Client: The target is phytanoyl-CoA dioxygenase (PhyH) from Roseobacteraceae: MIAAAFSDEFRETGRVWSRDALDDKTLQQLDLAADHGTRPGARLTTGQSTRILATDGPVTQMIRRFYPLAFPVRLVAFNKSDAGNWSVPWHQDRVIAVQERHDLPGFSNWSNKAGLWHCEPPAAILADMLFVRVHLDDAGAQDGAMEIALGSHRLGVVRASDASSAATTCKTEMCSARRGDILIMNMLLLHRSKPSQTANRRRVLRIDYAVKNLPQPLQWVAV

The starting design is a 93-residue minibinder: MDSYERLEEAMRELFGDDYDEVVEAIENRGDASPFKRIIRRRLGLSDDNDDDDSIELLEDAYEEAVASPSLSSEEILAIVMDKFIQRFSDYID

Backbone model:
Amino acid sequence: MIAAAFSDEFRETGRVWSRDALDDKTLQQLDLAADHGTRPGARLTTGQSTRILATDGPVTQMIRRFYPLAFPVRLVAFNKSDAGNWSVPWHQDRVIAVQERHDLPGFSNWSNKAGLWHCEPPAAILADMLFVRVHLDDAGAQDGAMEIALGSHRLGVVRASDASSAATTCKTEMCSARRGDILIMNMLLLHRSKPSQTANRRRVLRIDYAVKNLPQPLQWVAV
Amino acid sequence: MDSYERLEEAMRELFGDDYDEVVEAIENRGDASPFKRIIRRRLGLSDDNDDDDSIELLEDAYEEAVASPSLSSEEILAIVMDKFIQRFSDYID
């Protein structure tokens, strides 16, 4: 019953909340993973402080109750602060990281960032991915919480130049959260954020999940 | 309503008060210095010796776009927007 309701809500809206999802001990361990310096975001590499986010962690275990084959492919720590207080318009995330570049049909927009290959994969791959936000601090609209366009994951790939127009066709949701809330989204869901109007700390850990291996010889980066 | 007007609104949202400087650089086929300065400020980086691969990758995409004689300023703006979202995925939500 819970799994069926989750599946229906997720299919229709592109998102599901798991409120108050983590105990205090787990959240304290996640605080260590979120410590990444002064930048507004940082990709996290594997290590002792990030092990809790990996395949055996409580977030992944929760995701696998609904997607048993899910595995993490990207870890990012975000903290919107005065120095890194971005306003980000409506967009989709369309990039993945792979171990080596191989020019297969449908894989485009290649770039190498700090020795790591990134590309835009075919829409079918993105449509099967999740991005998950673990909230480490309370955040509301005044804190620059994310806004999402419900059902927009069904639109397929939307270029950044078209995203604002596409979002006007959808109901939107302000993703207010408390510390310990988890937001689970389809990768193609349109989202945006506005600058924070407060000095409050706004830490979020992001985990991207895939459910399928990439077509050979492409391989996901190990998390 | 108009897709170009919505692109302009999105770019104003992204660059804020710096938008007019960004557009002027694109219209004049200028170098990437305004982009780099604006983005460094927003990332909290100092001017010198604080290289970031994402900034260099955006600069490269911009320079390639302005070097193409077939692209309009509108098309370059759309490219800059799309490449910014892609290149800065680890910094933006």
């Amino acid at each position: 019953m819970i799994a069926a309701a989750f599946s229906d809500e997720f299919r229709e809206t592109g998102r599901v909340w798991s409120r108050d999802a983590l105990d205090d001990k787990t959240l304290q361990q996640l605080d260590l993973a979120a410590d990444h310096g002064t930048r507004p975001g940082a990709r996290l590499t594997t290590g002792q402080s990030t092990r809790i986010l990996a395949t055996d962690g409580p977030v992944t275990q929760m995701i696998r109750r609904f997607y048993p084959l899910a595995f993490p492919v990207r870890l990012v720590a975000f903290n919107k602060s005065d120095a890194g207080n971005w306003s980000v318009p409506w967009h989709q995330d369309r990039v993945i990281a792979v171990q080596e570049r191989h020019d297969l049909p449908g894989f485009s927009n290649w770039s190498n960032k700090a020795g790591l290959w990134h590309c835009e994969p075919p829409a079918a791959i993105l449509a099967d991915m999740l991005f998950v936000r673990v909230h480490l601090d309370d955040a509301g609209a005044q804190d620059g919480a994310m806004e999402i366009a419900l059902g927009s994951h069904r639109l397929g790939v939307v270029r950044a130049s078209d995203a604002s127009s596409a979002a006007t066709t959808c109901k939107t949701e302000m993703c207010s959260a408390r510390r310990g809330d988890i937001l689970i989204m389809n990768m193609l869901l349109l989202h945006r954020s506005k600058p924070s109007q407060t000095a409050n700390r706004r830490r979020v850990l992001r985990i991207d999940y895939a459910v399928k291996n990439l077509p050979q010889p492409l391989q996901w980066v190990a998390v | 309503m108009d897709s170009y007007e919505r692109l302009e609104e999105a770019m104003r949202e992204l660059f804020g008060d710096d938008y007019d400087e960004v557009v002027e650089a694109i219209e004049n086929r200028g170098d990437a210095s305004p982009f780099k300065r604006i983005i460094r400020r927003r990332l909290g980086l100092s001017d010198d010796n604080d290289d970031d691969d994402s900034i260099e990758l955006l600069e490269d995409a911009y320079e390639e776009a302005v070097a193409s004689p077939s692209l309009s300023s509108e098309e370059i703006l759309a490219i800059v927007m799309d490449k910014f979202i892609q290149r800065f995925s680890d910094y933006i939500d």

What is the site like?

Consultant: It combines nonpolar surface around target Trp86, Val88 and Pro89 with basic residues, including target Arg43, Arg74 and Arg133. The binder's fifth helix and acidic tail supply much of the contact, joined by helices 1, 3 and 4. The structures and the direction of every binding change are computed, and no measurement confirms them.

Client: What does M81L do in helix 5?

Consultant: That mutant is expected to be a stronger binder, and it becomes the incumbent, the design to beat. Binder Met81 lies against target Pro89 and Ala160, while leucine keeps only Ala160. Elsewhere, binder Ile39 meets target Trp86, and binder Arg87 and Ser89 gain hydrogen bonds to target Asn109 and Lys113. The less flexible leucine may help seat the helix.

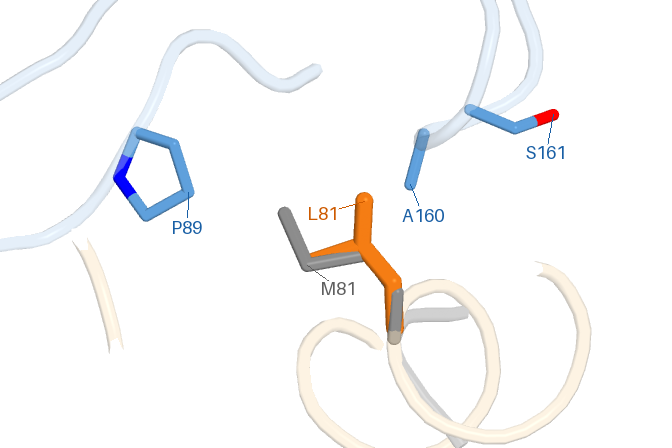
M81L near target Pro89, Ala160 and Ser161, with the old side chain gray, the new one orange and target residues blue. The close-ups each come from a single predicted structure, whose polar contacts are dashed; the text counts only contacts that most of the models share.

Client: What about adding N49D and D50P in a loop, with Q86N and S89N in helix 5?

Consultant: The expectation is a stronger binder, so all four join M81L in the incumbent. Neither loop position touches the target steadily, before or after. Binder Asn86 stays against target Val95 but loses the glutamine's contact with target Asn109. Binder Asn89 keeps the serine's hydrogen bonds to target Arg74 and Lys113, and binder Asp93 loses a salt bridge to target Arg202. These contacts don't explain the gain. Proline might stiffen the loop, but no single substitution can be credited.

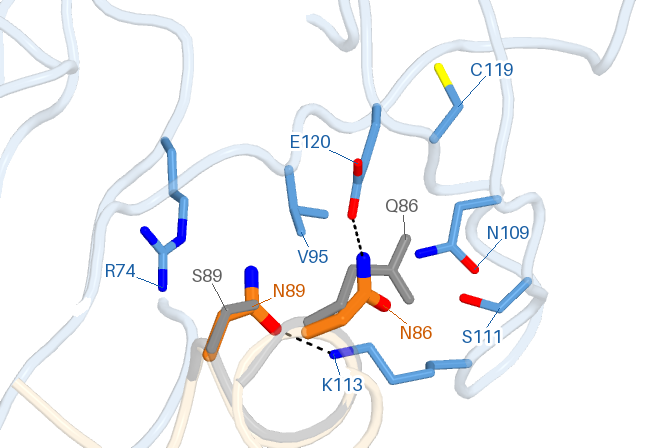
Q86N and S89N, with target Arg74, Val95, Asn109 and Lys113.

Client: How do E13M, L57V, I85W and D90E fare together?

Consultant: This is expected to be a far weaker binder, and the incumbent stays. In helix 1, Met13 loses the glutamate's salt bridge to target Arg192. In helix 4, Val57 no longer reaches target Lys113. Binder Trp85 trades target Ala160 for Val88 and Pro89, while binder Glu90 retains the salt bridges to target Arg43 and Arg74. Binder Arg87 and Asn89 lose hydrogen bonds, so the larger side chains may unsettle helix 5, though the blame cannot be divided.

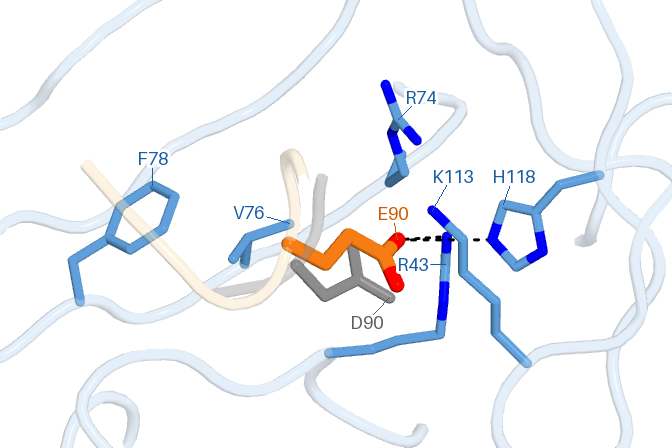
D90E among target residues including Arg43, Arg74 and Val76.

Client: And L57V alone?

Consultant: A weaker binder is expected, so it is dropped. Binder Leu57 rests against target Ser111 and Lys113, whereas valine reaches only Ser111. Binder Asn89 also loses its hydrogen bond to that lysine, although binder Arg87 gains bonds nearby. Valine is shorter and less suited to helices, and either property could matter.

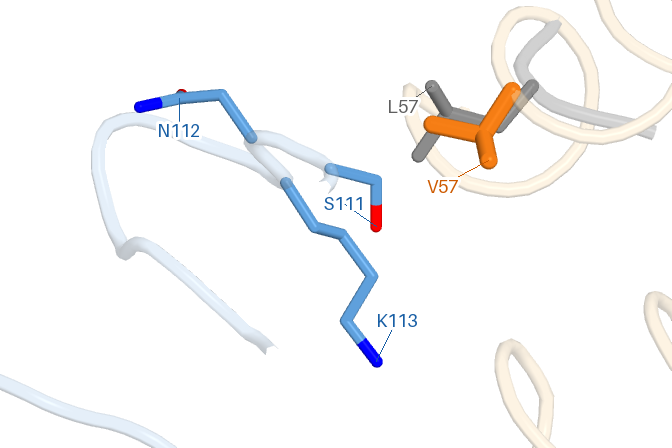
L57V beside target Ser111, Asn112 and Lys113.

Client: What happens with K83Y in helix 5?

Consultant: It is expected to be a weaker binder than the incumbent, which stands. Binder Lys83 donates a hydrogen bond to target Asn109, while tyrosine finds no lasting partner. Binder Tyr91 and Ile92 also lose touch with target Pro40 and Trp86, respectively. A rigid ring may fit this polar spot less well than a flexible amine-tipped chain.

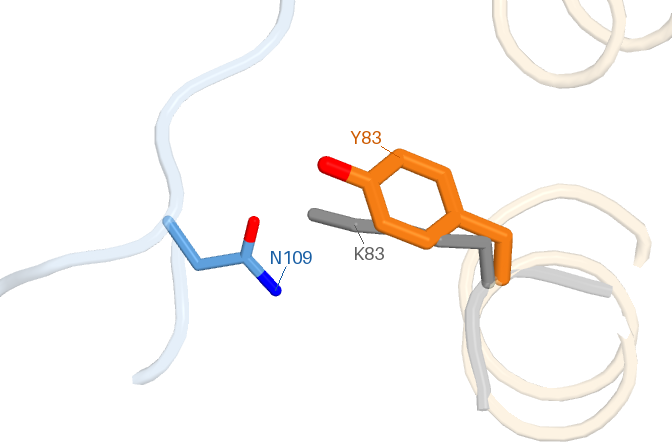
K83Y with target Asn109.

Client: Suppose E13Q is combined with A78F, L81V and Y91N in helix 5?

Consultant: That mutant is expected to be a much weaker binder and is set aside. Binder Tyr91 lies along target Arg39, Pro40 and Gly41, and asparagine exchanges all that for a hydrogen bond to target Lys113. Binder Gln13 lacks the salt bridge, Val81 only grazes target Pro89, and binder Phe78 presses against target Ser161. The whole binder shifts, with helix 1 shedding contacts. Losing the tyrosine ring or adding bulk at position 78 could contribute, but neither is isolated.

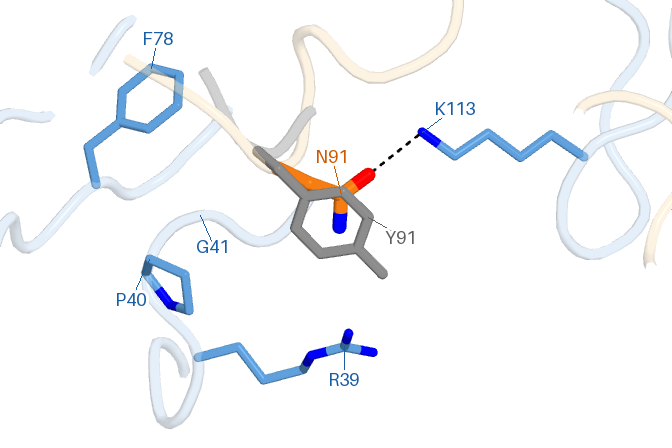
Y91N with target Arg39, Pro40, Gly41, Phe78 and Lys113.

Client: What does reversing a charge with E13R do?

Consultant: Predicted binding is essentially unchanged, and the incumbent keeps Glu13. Arginine replaces the salt bridge to target Arg192 with a nearby like charge, yet preserves the backbone hydrogen bond to target Ser87 and lies along target Val88, Pro89 and Lys194. The added contact may offset repulsion, or the bridge may be worth little.

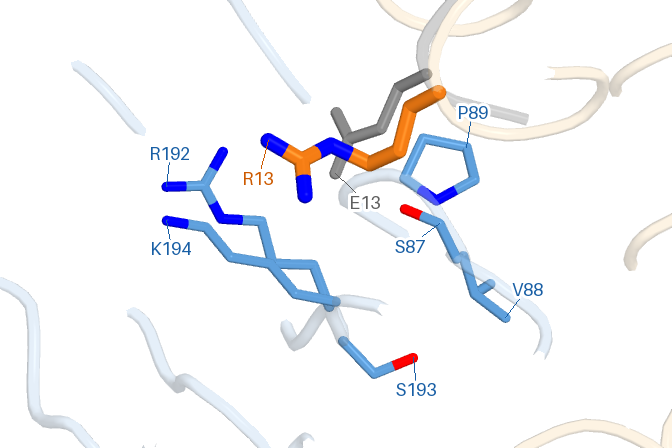
E13R near target Ser87, Val88, Pro89, Arg192 and Lys194.

Client: How about R42E, D82S, Y91N and I92R?

Consultant: A far weaker binder is expected, and none is kept. The mutant cannot be placed reliably on the target, so its contacts are unknown. In the incumbent, Arg42 in helix 3 and Ile92 in the tail both touch target Trp86, Asp82 pairs with target Arg94, and Tyr91 covers target Pro40. Disturbing these together plausibly removes too much support.

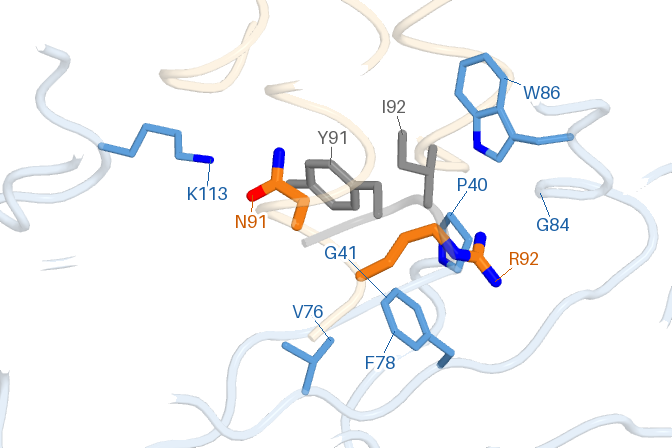
Y91N and I92R laid onto the incumbent's pose, with target Pro40, Gly41, Phe78 and Trp86.

Client: What comes of R87H in helix 5?

Consultant: It is expected to be a comparable binder, leaving the incumbent in place. Histidine gives up the arginine's hydrogen bond to target Asn109 and contact with target Ser111, but the backbone bond to target Lys113 survives. Binder Asn86 gains a hydrogen bond to target Arg94, which may compensate.

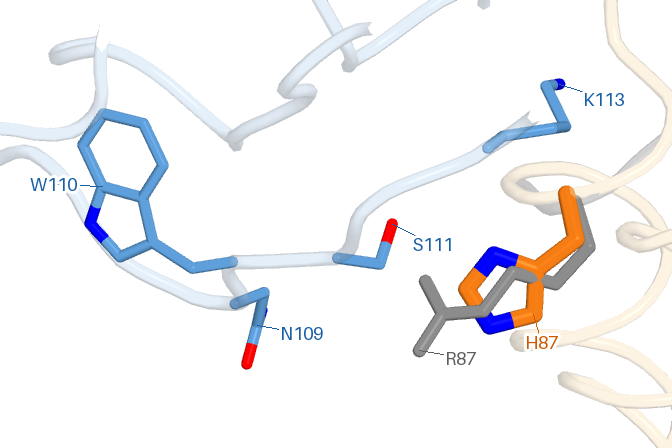
R87H beside target Asn109, Trp110, Ser111 and Lys113.

Client: And R87Q?

Consultant: Neither a stronger nor a weaker binder is expected, so Arg87 stays. Glutamine hydrogen-bonds to target Ser111 and keeps the backbone bond to target Lys113, which needs no particular side chain. In both mutants at this position, binder Lys83 loses its bond to target Asn109 without a net predicted cost, so that loss alone probably doesn't explain K83Y.

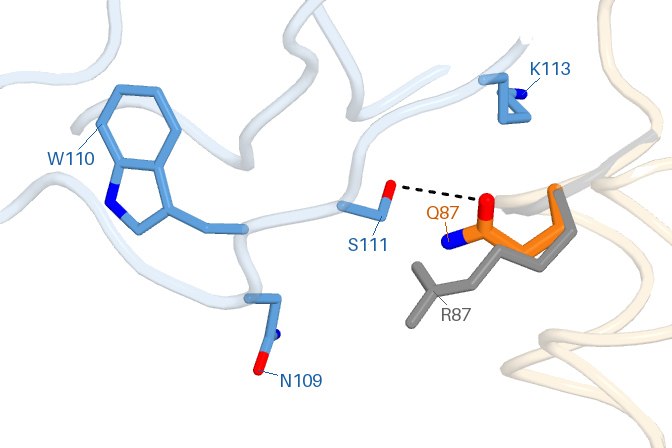
R87Q with target Asn109, Trp110, Ser111 and Lys113.

Client: What about S72T, in the loop before helix 5?

Consultant: Expected binding stays about level, and the substitution is not adopted. Neither serine nor threonine makes lasting contact with the target, so the extra methyl group presumably has little to affect.

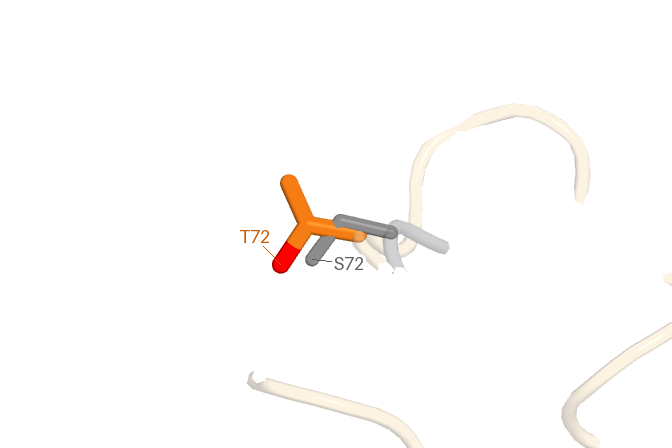
S72T, with no target residue close enough to be drawn.

Client: How does I85L in helix 5 compare?

Consultant: This mutant is expected to bind about as well as the incumbent, which remains. Binder Ile85 touches target His91 and Ala160, and leucine retains His91. An aliphatic side chain of the same size seems sufficient, despite its different branching.

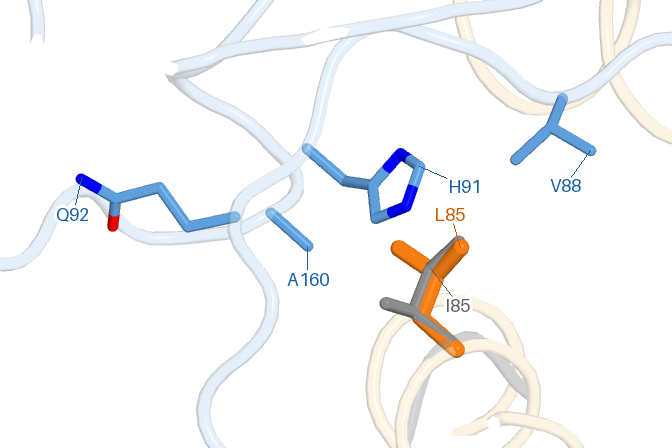
I85L near target Val88, His91, Gln92 and Ala160.

Client: What if I39V, L57V, E64D and R87Q come together?

Consultant: They are expected to make a weaker binder and are discarded. Shortening binder Ile39 in helix 3 removes its contact with target Trp86, and binder Val57 now has no steady contact. Position 64 in helix 4 is off the interface either way, while binder Gln87 bonds as it does alone. The single mutants make L57V a likelier cause than R87Q, but the other substitutions' shares are unknown.

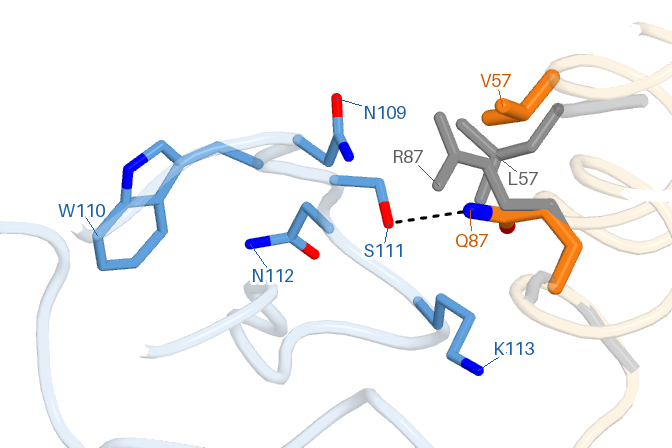
R87Q and L57V around target Asn109, Ser111, Asn112 and Lys113.

Client: What is the result of L81I, N86Q, N89S and I92F?

Consultant: The expectation is a much weaker binder, so the incumbent holds. Binder Ile81 still meets target Ala160, and binder Phe92 still meets target Trp86 and Val88. Of the restored starting residues, Gln86 adds contact with target Arg94, while Ser89 lacks the bond to target Lys113. Binder Leu43, Arg87 and Tyr91 lose some contact too. These modest changes don't readily explain so large a drop, though altered shape at 81 or 92 may contribute.

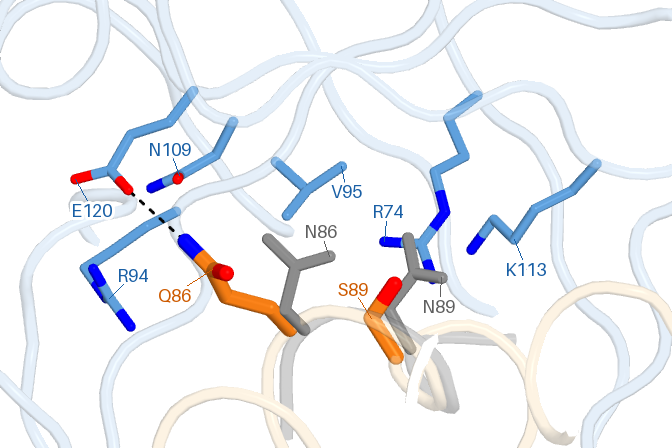
N86Q and N89S, with target Arg74, Arg94, Val95 and Lys113.

Client: And E13L?

Consultant: It is expected to be a similar binder and is not carried forward. Leucine loses the salt bridge to target Arg192 but keeps the backbone bond to target Ser87 and contact with target Pro89. Together with E13R, this suggests that charge matters little here.

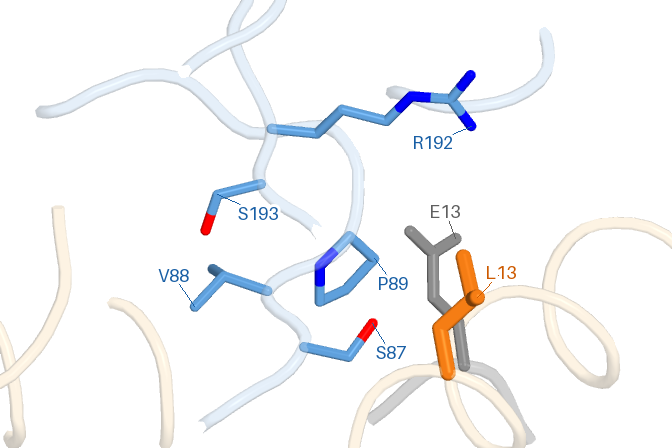
E13L beside target Ser87, Pro89 and Arg192.

Client: Which design comes out best overall?

Consultant: The incumbent carrying N49D, D50P, M81L, Q86N and S89N. It is expected to be a stronger binder than the start, and its interface is modelled with confidence.

Its sequence is: MDSYERLEEAMRELFGDDYDEVVEAIENRGDASPFKRIIRRRLGLSDDDPDDDSIELLEDAYEEAVASPSLSSEEILAIVLDKFINRFNDYID

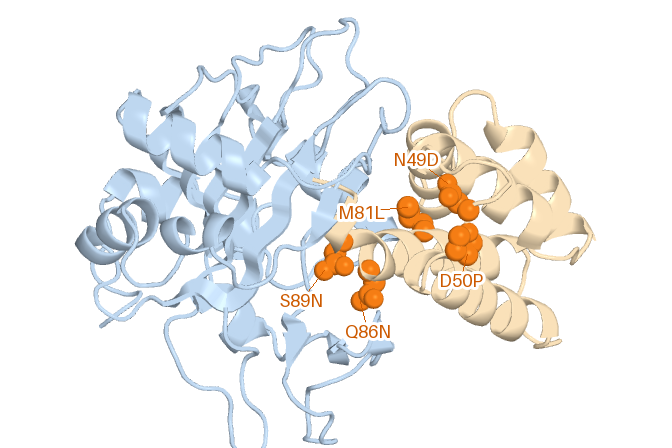
The final complex, with the target pale blue, the binder pale orange and side chains that differ from the start as orange spheres.

Client: What does this target want from a binder?

Consultant: The predictions favor a fifth helix with medium aliphatic side chains: leucine at 81 against target Ala160, and isoleucine or leucine at 85 against target His91. They also favor leucine at binder position 57, reaching target Ser111 and Lys113, and lysine over tyrosine at 83.

In the preferred model, binder Asp82, Asp90 and Asp93 pair with target arginines, binder Tyr91 covers target Pro40, and binder Ile39, Leu43, Phe84 and Ile92 gather around target Trp86. Those acidic, aromatic and nonpolar roles look worth preserving, although no single substitution tests them. Binder positions 13 and 87, which bond through the backbone, tolerate the single replacements tried, as does loop position 72. The predictions discourage shortening Leu57, and disfavor combinations that add bulky rings at 78, 85 or 92 or remove the ring at 91.